# Side-chain chemistry at a minibinder interface with a nitroreductase domain

A site made mostly of charged loops poses a difficult chemical problem: its polar groups are well solvated, and a binder must compensate for the water it displaces. The site considered here, on a nitroreductase domain-containing protein from Spirochaetota, mixes basic, acidic and aromatic residues. All structures and binding effects below are computed rather than measured, and may be mistaken.

Target sequence: MFKELILSRRSMRKFTCEDIEESFMDDLRICCYFSPSSRGIRGYKIIFVKNSTMLGDLSKAKKGAELLQGAKLAVVIIGVPEKTDVWIEDCSIVASNILNLCEEKKIGACWVQIRNRFHTDDISADEYTKKLLKIPENYSVECIIGIGKRAFIPKPYNITDIDKTMFSDELFVE

Starting minibinder, 75 residues: GALAELRRKHRQRLLRAIQDAAYDFDKPNGESDDPSPLPPDAVFAKARREPELRRDLRRRLRRVRRRFRRELRAL

The predicted pose of the binder on its target:
């Protein structure tokens, strides 16, 4: 059930050495292409990276990308700002759908934020990633999803942890 | 212009300093892949309660500001 999937999905940063099956790549392409987007524009592009040297280079994009060193697949989610002013939202919907697809298939995944992150004082994570993958300057990388077979099963969320102050009815309440 | 570009770089360096301080502070104690998606205001609010984060953040920001002043003079 979808509720159970939401509770069980956790970011996975440690993966086994097992490869991702090619049948999963077909599911992944369907997931990415048919994700909702503003006006159906699909203002994004996707790069799949499996090469271990390239995964290692991607792991250097910023602090926190190190998990990519152990991933078997990285999904690079690229916005096309010239197509739509809501490319961040479109990319984020795709990324979220990938995370849930992975959980449905019992595959580990983790979001690595690239937009507004930095490789060095003078080089953004976006600039680094675009140079590495030969992405044109007029595109923008939102994030990278690191994917691999789970090294362990993380503890699910507990519904008793819900902070009820997140919700109000009809009108805003602090 | 050269001034506009320097100001843009300065803003980016400030943002990185804030993000790195938050990241380094949370990483030993957290499970997050990217522990610093917090906007700058949220990091400053956290720093008011966390002396170690506050000291590190002040140090990083002083370094960025010093670099900006030096580069500004070179224009």
């Amino acid at each position: 059930m979808f509720k159970e999937l939401i509770l069980s999905r956790r970011s996975m940063r440690k993966f086994t050495c097992e490869d991702i099956e090619e049948s999963f790549m077909d599911d992944l392409r369907i997931c990415c292409y048919f994700s909702p987007s503003s006006r159906g524009i699909r203002g994004y592009k996707i790069i799949f990276v499996k090469n271990s040297t390239m995964l290692g280079d991607l792991s250097k994009a910023k602090k926190g990308a190190e998990l990519l060193q152990g991933a078997k697949l990285a999904v690079v989610i690229i916005g096309v700002p010239e197509k739509t002013d809501v490319w961040i939202e479109d990319c984020s919907i795709v990324a979220s759908n990938i995370l849930n697809l992975c959980e449905e298939k019992k595959i580990g995944a983790c979001w690595v934020q690239i937009r507004n992150r930095f490789h060095t004082d003078d080089i953004s994570a976006d600039e680094y990633t675009k140079k590495l993958l030969k992405i044109p300057e007029n595109y923008s990388v939102e994030c990278i999803i690191g994917i691999g077979k789970r090294a362990f099963i993380p503890k699910p969320y507990n519904i008793t942890d819900i902070d009820k102050t997140m919700f109000s009815d009809e009108l805003f309440v602090e | 212009g050269a001034l506009a570009e320097l100001r843009r770089k300065h803003r980016q360096r400030l943002l990185r300093a804030i993000q790195d301080a938050a990241y380094d502070f949370d990483k030993p104690n957290g499970e997050s892949d990217d522990p610093s998606p917090l906007p700058p205001d949220a990091v400053f609010a956290k720093a008011r309660r966390e002396p170690e984060l506050r000291r590190d953040l002040r140090r990083r920001l002083r370094r960025v500001r010093r670099r900006f002043r030096r580069e500004l003079r070179a224009l």

In the starting model, binder helix 1 places Gln12, Leu15, Arg16 and Gln19 around target Phe118, while its Asp20, Tyr23 and Asp24 meet target Lys63. Binder Arg13, Arg16 and, from helix 3, Arg67 form salt bridges with the acidic patch of target Asp121 and Asp122. Each candidate introduces substitutions into the current lead, the best binder so far, and is compared with it.

## The helical face and adjoining loop

Candidate 1 changes leucine 15 to arginine, glutamine 19 to arginine, serine 36 to glutamate and arginine 67 to glutamate, and ranks worse. In the lead, Leu15 and Gln19 rest against target Phe118, and Gln19 hydrogen-bonds to the backbone of target Asn116. The candidate cannot be placed reliably. Reversing the charge at position 67, beside the target aspartates, may contribute, but no substitution is isolated.

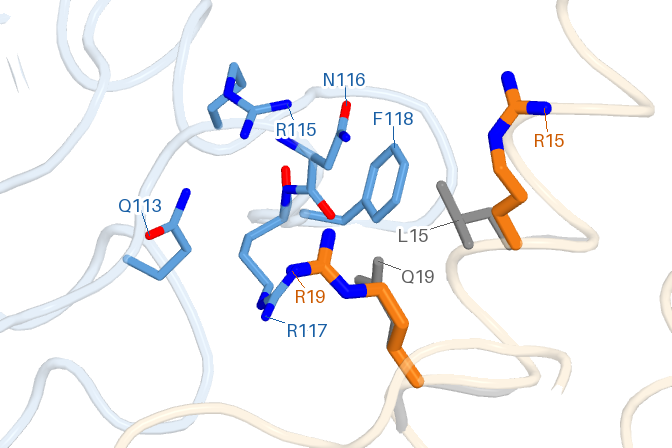
Glutamine 19 to arginine and leucine 15 to arginine, overlaid on the earlier pose near target Asn116 and Phe118, with old side chains gray, new ones orange and target residues blue. Dashes in these pictures mark polar contacts in a single prediction; a bond that most other predictions lack is treated as absent in the text.

Candidate 2 combines arginine 13 to proline, arginine 16 to leucine and serine 36 to threonine, and is predicted to impair binding. It removes the charges that pair with target Asp122 and Asp121, and proline may also distort helix 1. Its binding geometry is uncertain.

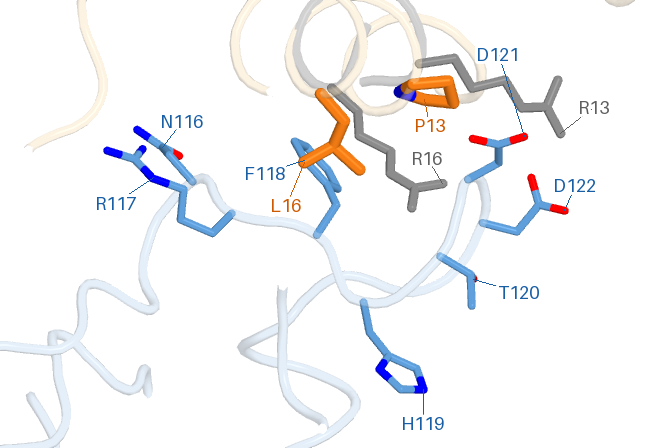
Arginine 16 to leucine and arginine 13 to proline, overlaid on the earlier pose near target Phe118, Asp121 and Asp122.

With arginine 16 to lysine, serine 32 to threonine and proline 37 to tyrosine, candidate 3 ranks better and becomes the current lead. Binder Lys16 preserves the salt bridge to target Asp121 and the packing against target Phe118 and Thr120. Previously marginal loop positions now engage: the Thr32 backbone hydrogen-bonds to target Arg13, while Tyr37 lies against target Arg117 and hydrogen-bonds to the backbone of target Lys63. These contacts plausibly explain the gain, although credit belongs to the set.

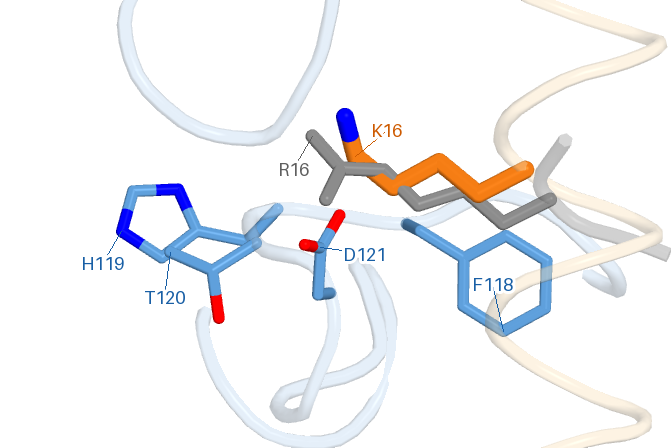
Arginine 16 to lysine, with target Phe118, Thr120 and Asp121.

Candidate 4 carries lysine 9 to valine, arginine 13 to tyrosine, lysine 16 to tyrosine and tyrosine 23 to phenylalanine. It is predicted to bind much more weakly, and no dependable arrangement emerges. Neutral tyrosines cannot reproduce the salt bridges from binder Arg13 and Lys16 to the acidic patch, which is one likely cost.

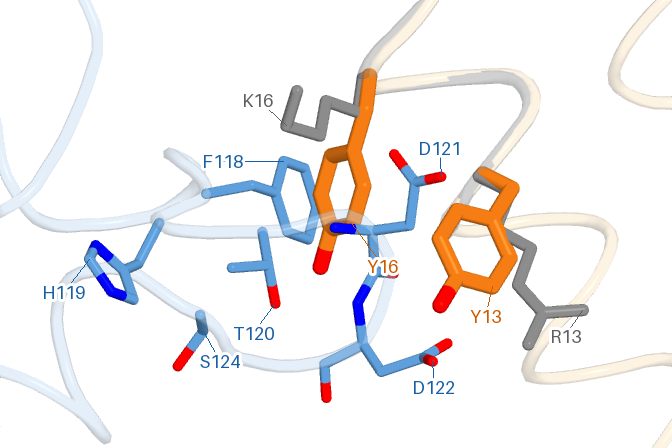
Lysine 16 to tyrosine and arginine 13 to tyrosine, superposed on the earlier pose beside target Phe118, Asp121 and Asp122.

## The loop and the target's basic residues

Aspartate 24 to glutamate, proline 28 to serine and aspartate 34 to glutamate make up candidate 5, which ranks far worse. In the lead, Asp24 pairs with target Lys63, whereas Pro28 and Asp34 only graze target Arg13. Charge is conserved, so the longer acids or a looser loop may be responsible, but the model is too uncertain to tell.

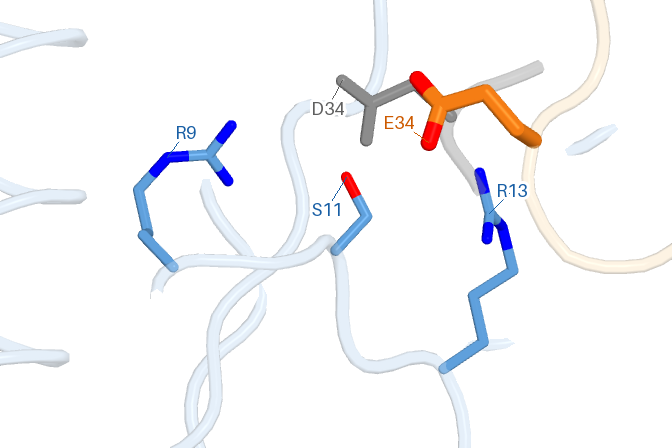
Aspartate 34 to glutamate, overlaid on the earlier pose near target Arg9, Ser11 and Arg13.

Candidate 6 changes proline 28 to tyrosine, aspartate 33 to asparagine and arginine 67 to asparagine, and is predicted to impair binding severely. The lead's Asp33 hydrogen-bonds to target Tyr157, and its Arg67 bridges target Asp121 and Asp122. Neutralizing either could be costly, as could replacing the proline. The new contacts remain unresolved.

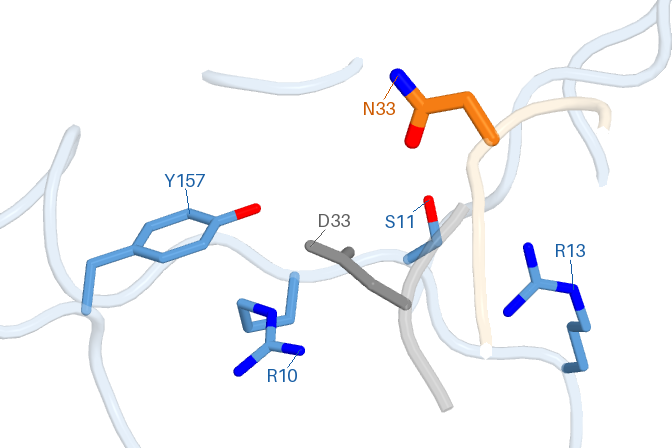
Aspartate 33 to asparagine, superposed on the earlier pose near target Ser11, Arg13 and Tyr157.

Candidate 7 introduces lysine 9 to leucine, asparagine 29 to serine, proline 35 to aspartate and serine 36 to glycine. It ranks far better, and all four substitutions are carried forward. Where Pro35 leans on target Arg13, Asp35 instead forms a salt bridge with target Arg117. Binder Leu9 and Ser29 make only glancing contact, and Gly36 makes none that persists. Nearby, the binder's Gly30 backbone gains a hydrogen bond to target Arg13, and its Glu31 gains packing against target Arg10 and a backbone-to-backbone hydrogen bond with target Ser11. The added charge and backbone freedom may together let the loop settle into this basic surface.

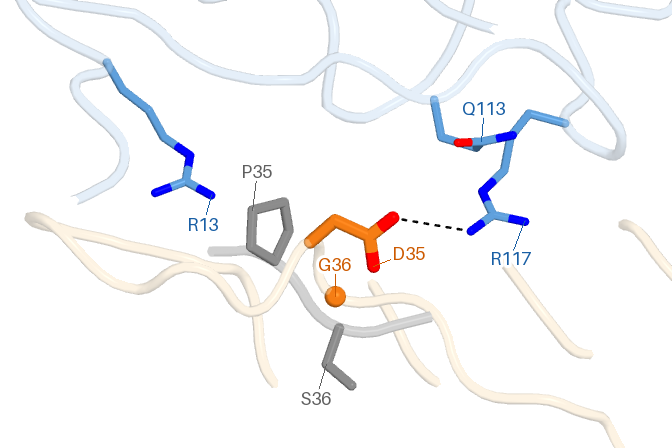
Proline 35 to aspartate and serine 36 to glycine, with target Arg13, Gln113 and Arg117.

In candidate 8, glutamine 12 to leucine, arginine 13 to tyrosine, glutamate 31 to lysine and aspartate 34 to glutamate are together predicted to impair binding greatly. The lead's Gln12 hydrogen-bonds to the backbone of target Asp121, and its Arg13 forms a salt bridge with target Asp122. Neither replacement can do the same, and Lys31 may be repelled by target Arg10. Without a trustworthy pose, these remain possibilities.

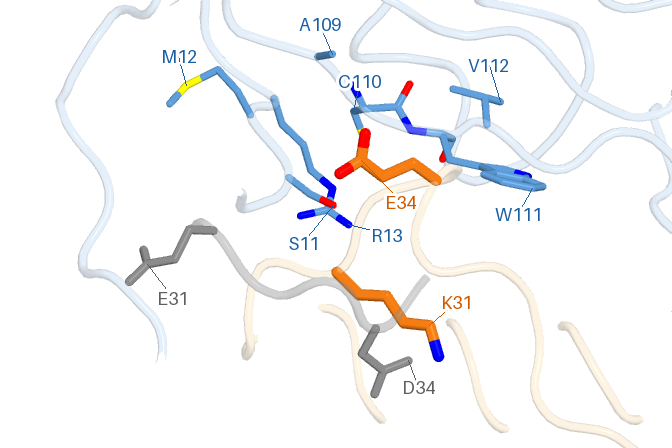
Glutamate 31 to lysine and aspartate 34 to glutamate, overlaid on the earlier pose near target Ser11, Met12 and Arg13.

## Individual side chains in helix 1 and the loop

Candidate 9 makes only the substitution of lysine 16 to tyrosine, and ranks far worse. The lysine runs along target Phe118 and Thr120 and ends in a salt bridge with target Asp121, whereas the tyrosine variant finds no well-defined placement. The position appears to suit a flexible cation better than a bulky neutral ring. This substitution may also account for much of the decline in candidate 4.

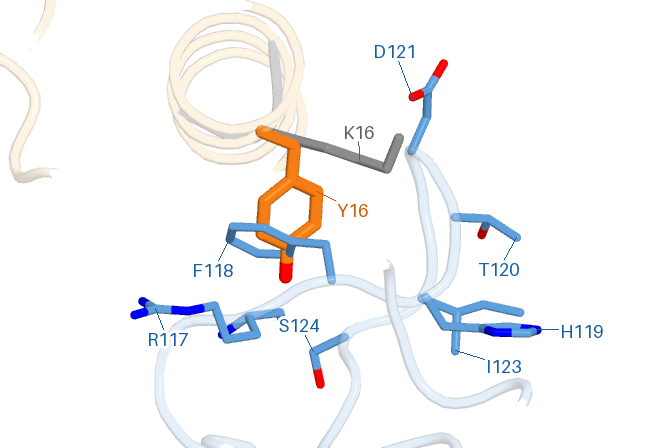
Lysine 16 to tyrosine, superposed on the earlier pose beside target Phe118, Thr120 and Asp121.

Aspartate 33 to asparagine, alone in candidate 10, is predicted to make the design bind far more weakly. In the current lead, Asp33 forms a salt bridge with target Arg9 and hydrogen-bonds to target Tyr157 and to both the side chain and backbone of target Ser11. Asn33 is left with a hydrogen bond from its own backbone to that serine. The loop also rearranges: binder Gly30 and Glu31 lose contacts, and new ones from binder Ser29 and Asp35 do not compensate. Because asparagine is almost the same size, the carboxylate itself probably organizes this region.

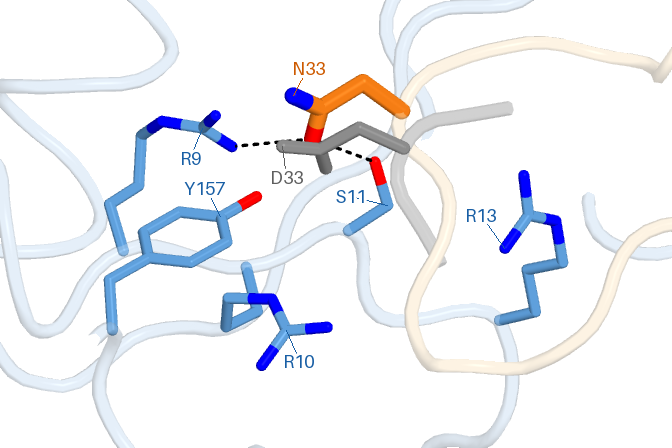
Aspartate 33 to asparagine, with target Arg9, Ser11 and Tyr157.

Candidate 11, glutamate 31 to alanine, is predicted to bind more tightly and becomes the current lead. Ala31 gives up the contacts with target Arg10, but keeps the backbone hydrogen bond to target Ser11 and now packs against target Phe152 as well as Pro154. A methyl group may suit these nonpolar rings better than a carboxylate, despite the basic surroundings.

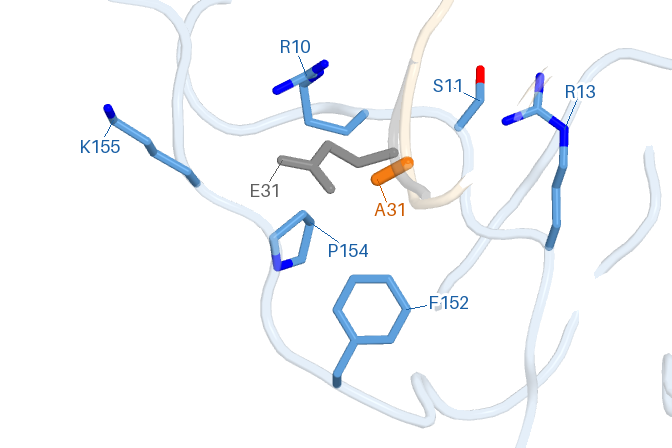
Glutamate 31 to alanine, with target Arg10, Ser11, Phe152 and Pro154.

With glutamine 12 to isoleucine, candidate 12 ranks far worse. Ile12 still touches target Phe118 but cannot hydrogen-bond to the backbone of target Asp121, and the distant binder Tyr37 loses its packing against target Lys62. Nonpolar contact alone seems insufficient at position 12.

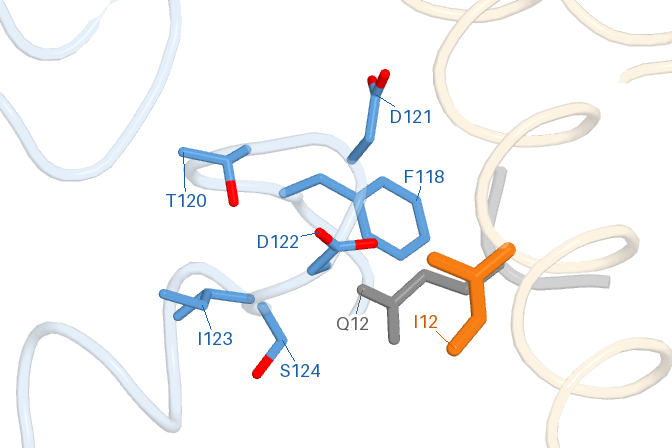
Glutamine 12 to isoleucine, with target Phe118 and Asp121.

## Contacts around target Phe118 and Lys63

Candidate 13 combines leucine 9 to isoleucine, glutamine 19 to leucine, threonine 32 to asparagine and tyrosine 37 to leucine, and is predicted to impair binding sharply. Leucine side chains cannot supply the hydrogen bonds that binder Gln19 and Tyr37 make to the target backbone at Asn116 and Lys63. That loss is a reasonable explanation, though the pose is unreliable and the effects cannot be separated.

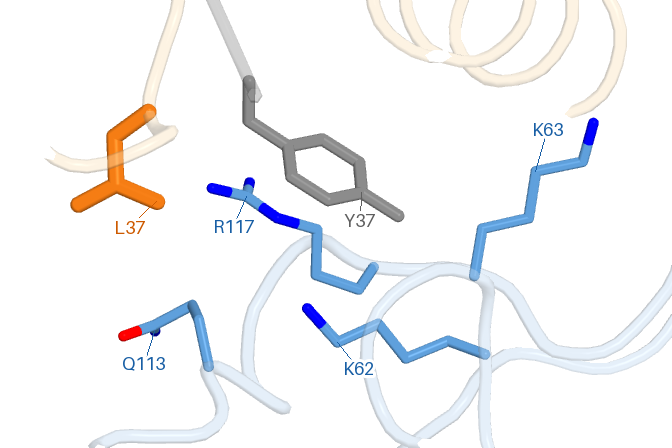
Tyrosine 37 to leucine, overlaid on the earlier pose near target Lys62, Lys63 and Arg117.

Candidate 14 changes glutamine 19 to asparagine and ranks far worse. The hydrogen bond to the backbone of target Asn116 and the packing against target Phe118 give way to faint contacts, and binder Tyr37 again parts from target Lys62. The amide survives but sits on a chain one methylene shorter, suggesting that reach matters here.

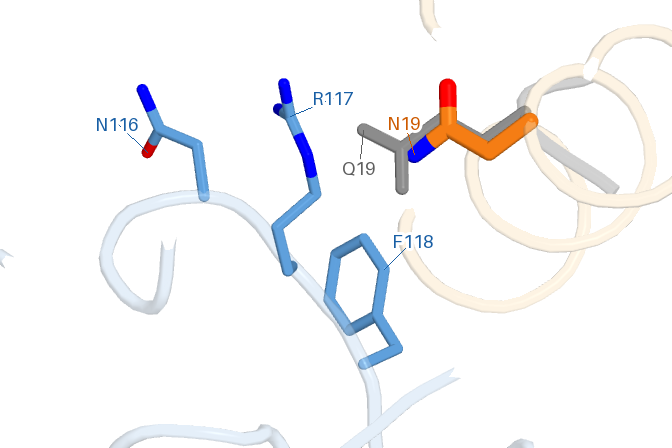
Glutamine 19 to asparagine, with target Asn116, Arg117 and Phe118.

Arginine 13 to leucine gives candidate 15, which is predicted to bind more weakly. Leu13 retains packing against target Asp121 but forfeits the salt bridge to target Asp122. Binder Gln12 also loses its hydrogen bond, and binder Tyr37 its contact with target Lys62. The arginine may therefore help position the helix as well as supply charge.

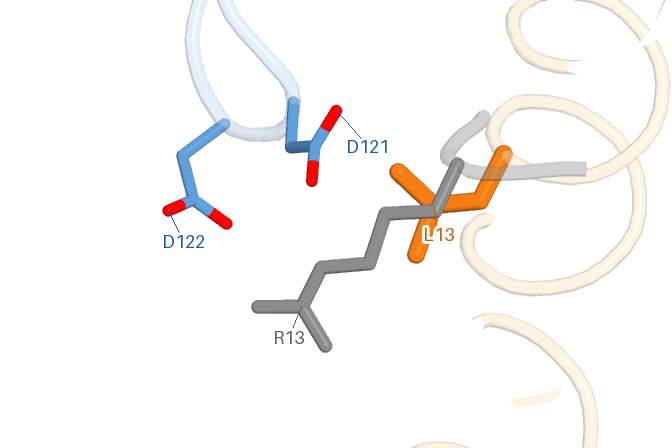
Arginine 13 to leucine, with target Asp121 and Asp122.

Candidate 16 carries lysine 16 to arginine, tyrosine 23 to histidine and arginine 67 to glycine, and ranks far worse. Its contacts cannot be assigned with confidence. Arg16 makes the same contacts in the starting design as Lys16 does later, so suspicion falls more on losing the salt bridges of binder Arg67 or the packing of binder Tyr23 against target Lys63 and Gly64.

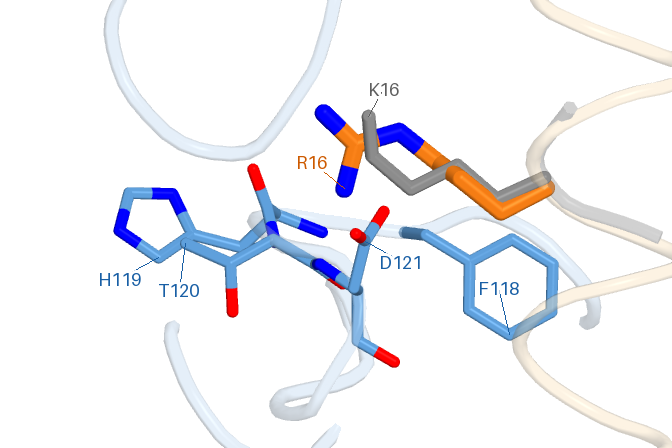
Lysine 16 to arginine, with target Phe118, Thr120 and Asp121.

In candidate 17, leucine 9 to glutamine, tyrosine 23 to valine and proline 28 to phenylalanine are predicted to impair binding severely. Of the residues replaced, only Tyr23 makes substantial contact, and valine is probably too short to cover target Lys63 and Gly64 as the ring does. No clear binding mode emerges, so effects of the other substitutions remain possible.

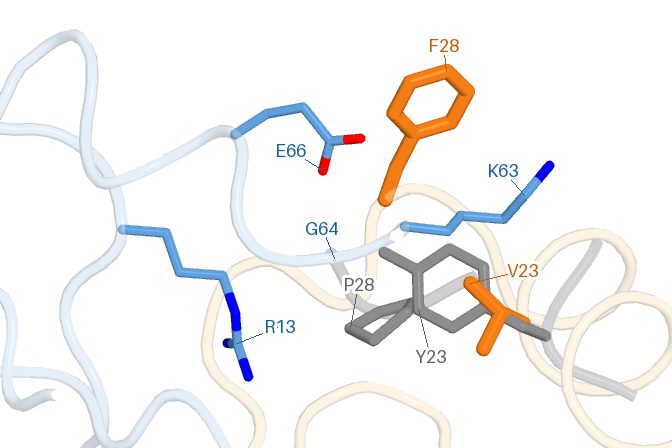
Tyrosine 23 to valine and proline 28 to phenylalanine, with target Arg13, Lys63, Gly64 and Glu66.

## The complete interface

The best design overall is candidate 11, which ranks far better than the start and has a confidently predicted interface. It carries Lys16, Thr32 and Tyr37 from candidate 3, then Leu9, Ser29, Asp35 and Gly36 from candidate 7, and its own Ala31.

Final sequence: GALAELRRLHRQRLLKAIQDAAYDFDKPSGATDDDGYLPPDAVFAKARREPELRRDLRRRLRRVRRRFRRELRAL

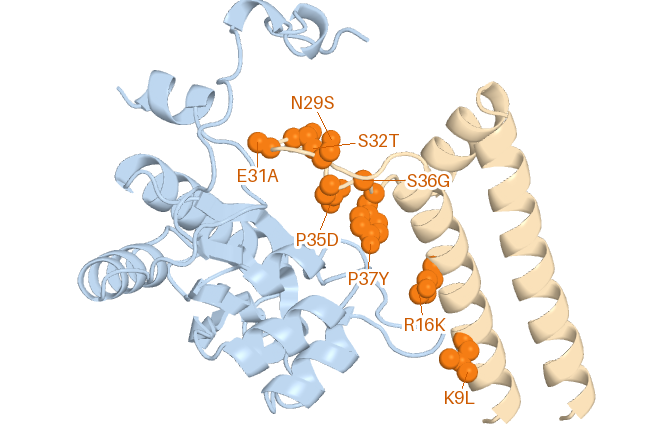
The final complex, with the target pale blue, the binder pale orange and side chains that differ from the start shown as orange spheres.

On the binder's helices, the predictions favor long side chains that combine packing with polar bonds. Glutamines at positions 12 and 19 flank target Phe118 and reach the target backbone, while cations at positions 13 and 16 meet target Asp122 and Asp121. Single substitutions support each of these preferences. Binder Leu15, Tyr23, Asp24 and Arg67 also appear worth retaining, although that evidence comes from contacts and combined substitutions.

In the binder's loop, the predictions favor a carboxylate at position 33 for target Arg9, Ser11 and Tyr157, and a small nonpolar residue at position 31 for target Phe152 and Pro154. Binder Asp35 and Tyr37 beside target Arg117, and a backbone able to hydrogen-bond to target Arg13, are favored as parts of larger sets of changes. The models argue against neutralizing paired charges, placing tyrosine at position 16 or trading a hydrogen-bonding amide for a hydrocarbon. Even conservative exchanges, such as asparagine at position 19 or 33, are predicted to cost a great deal.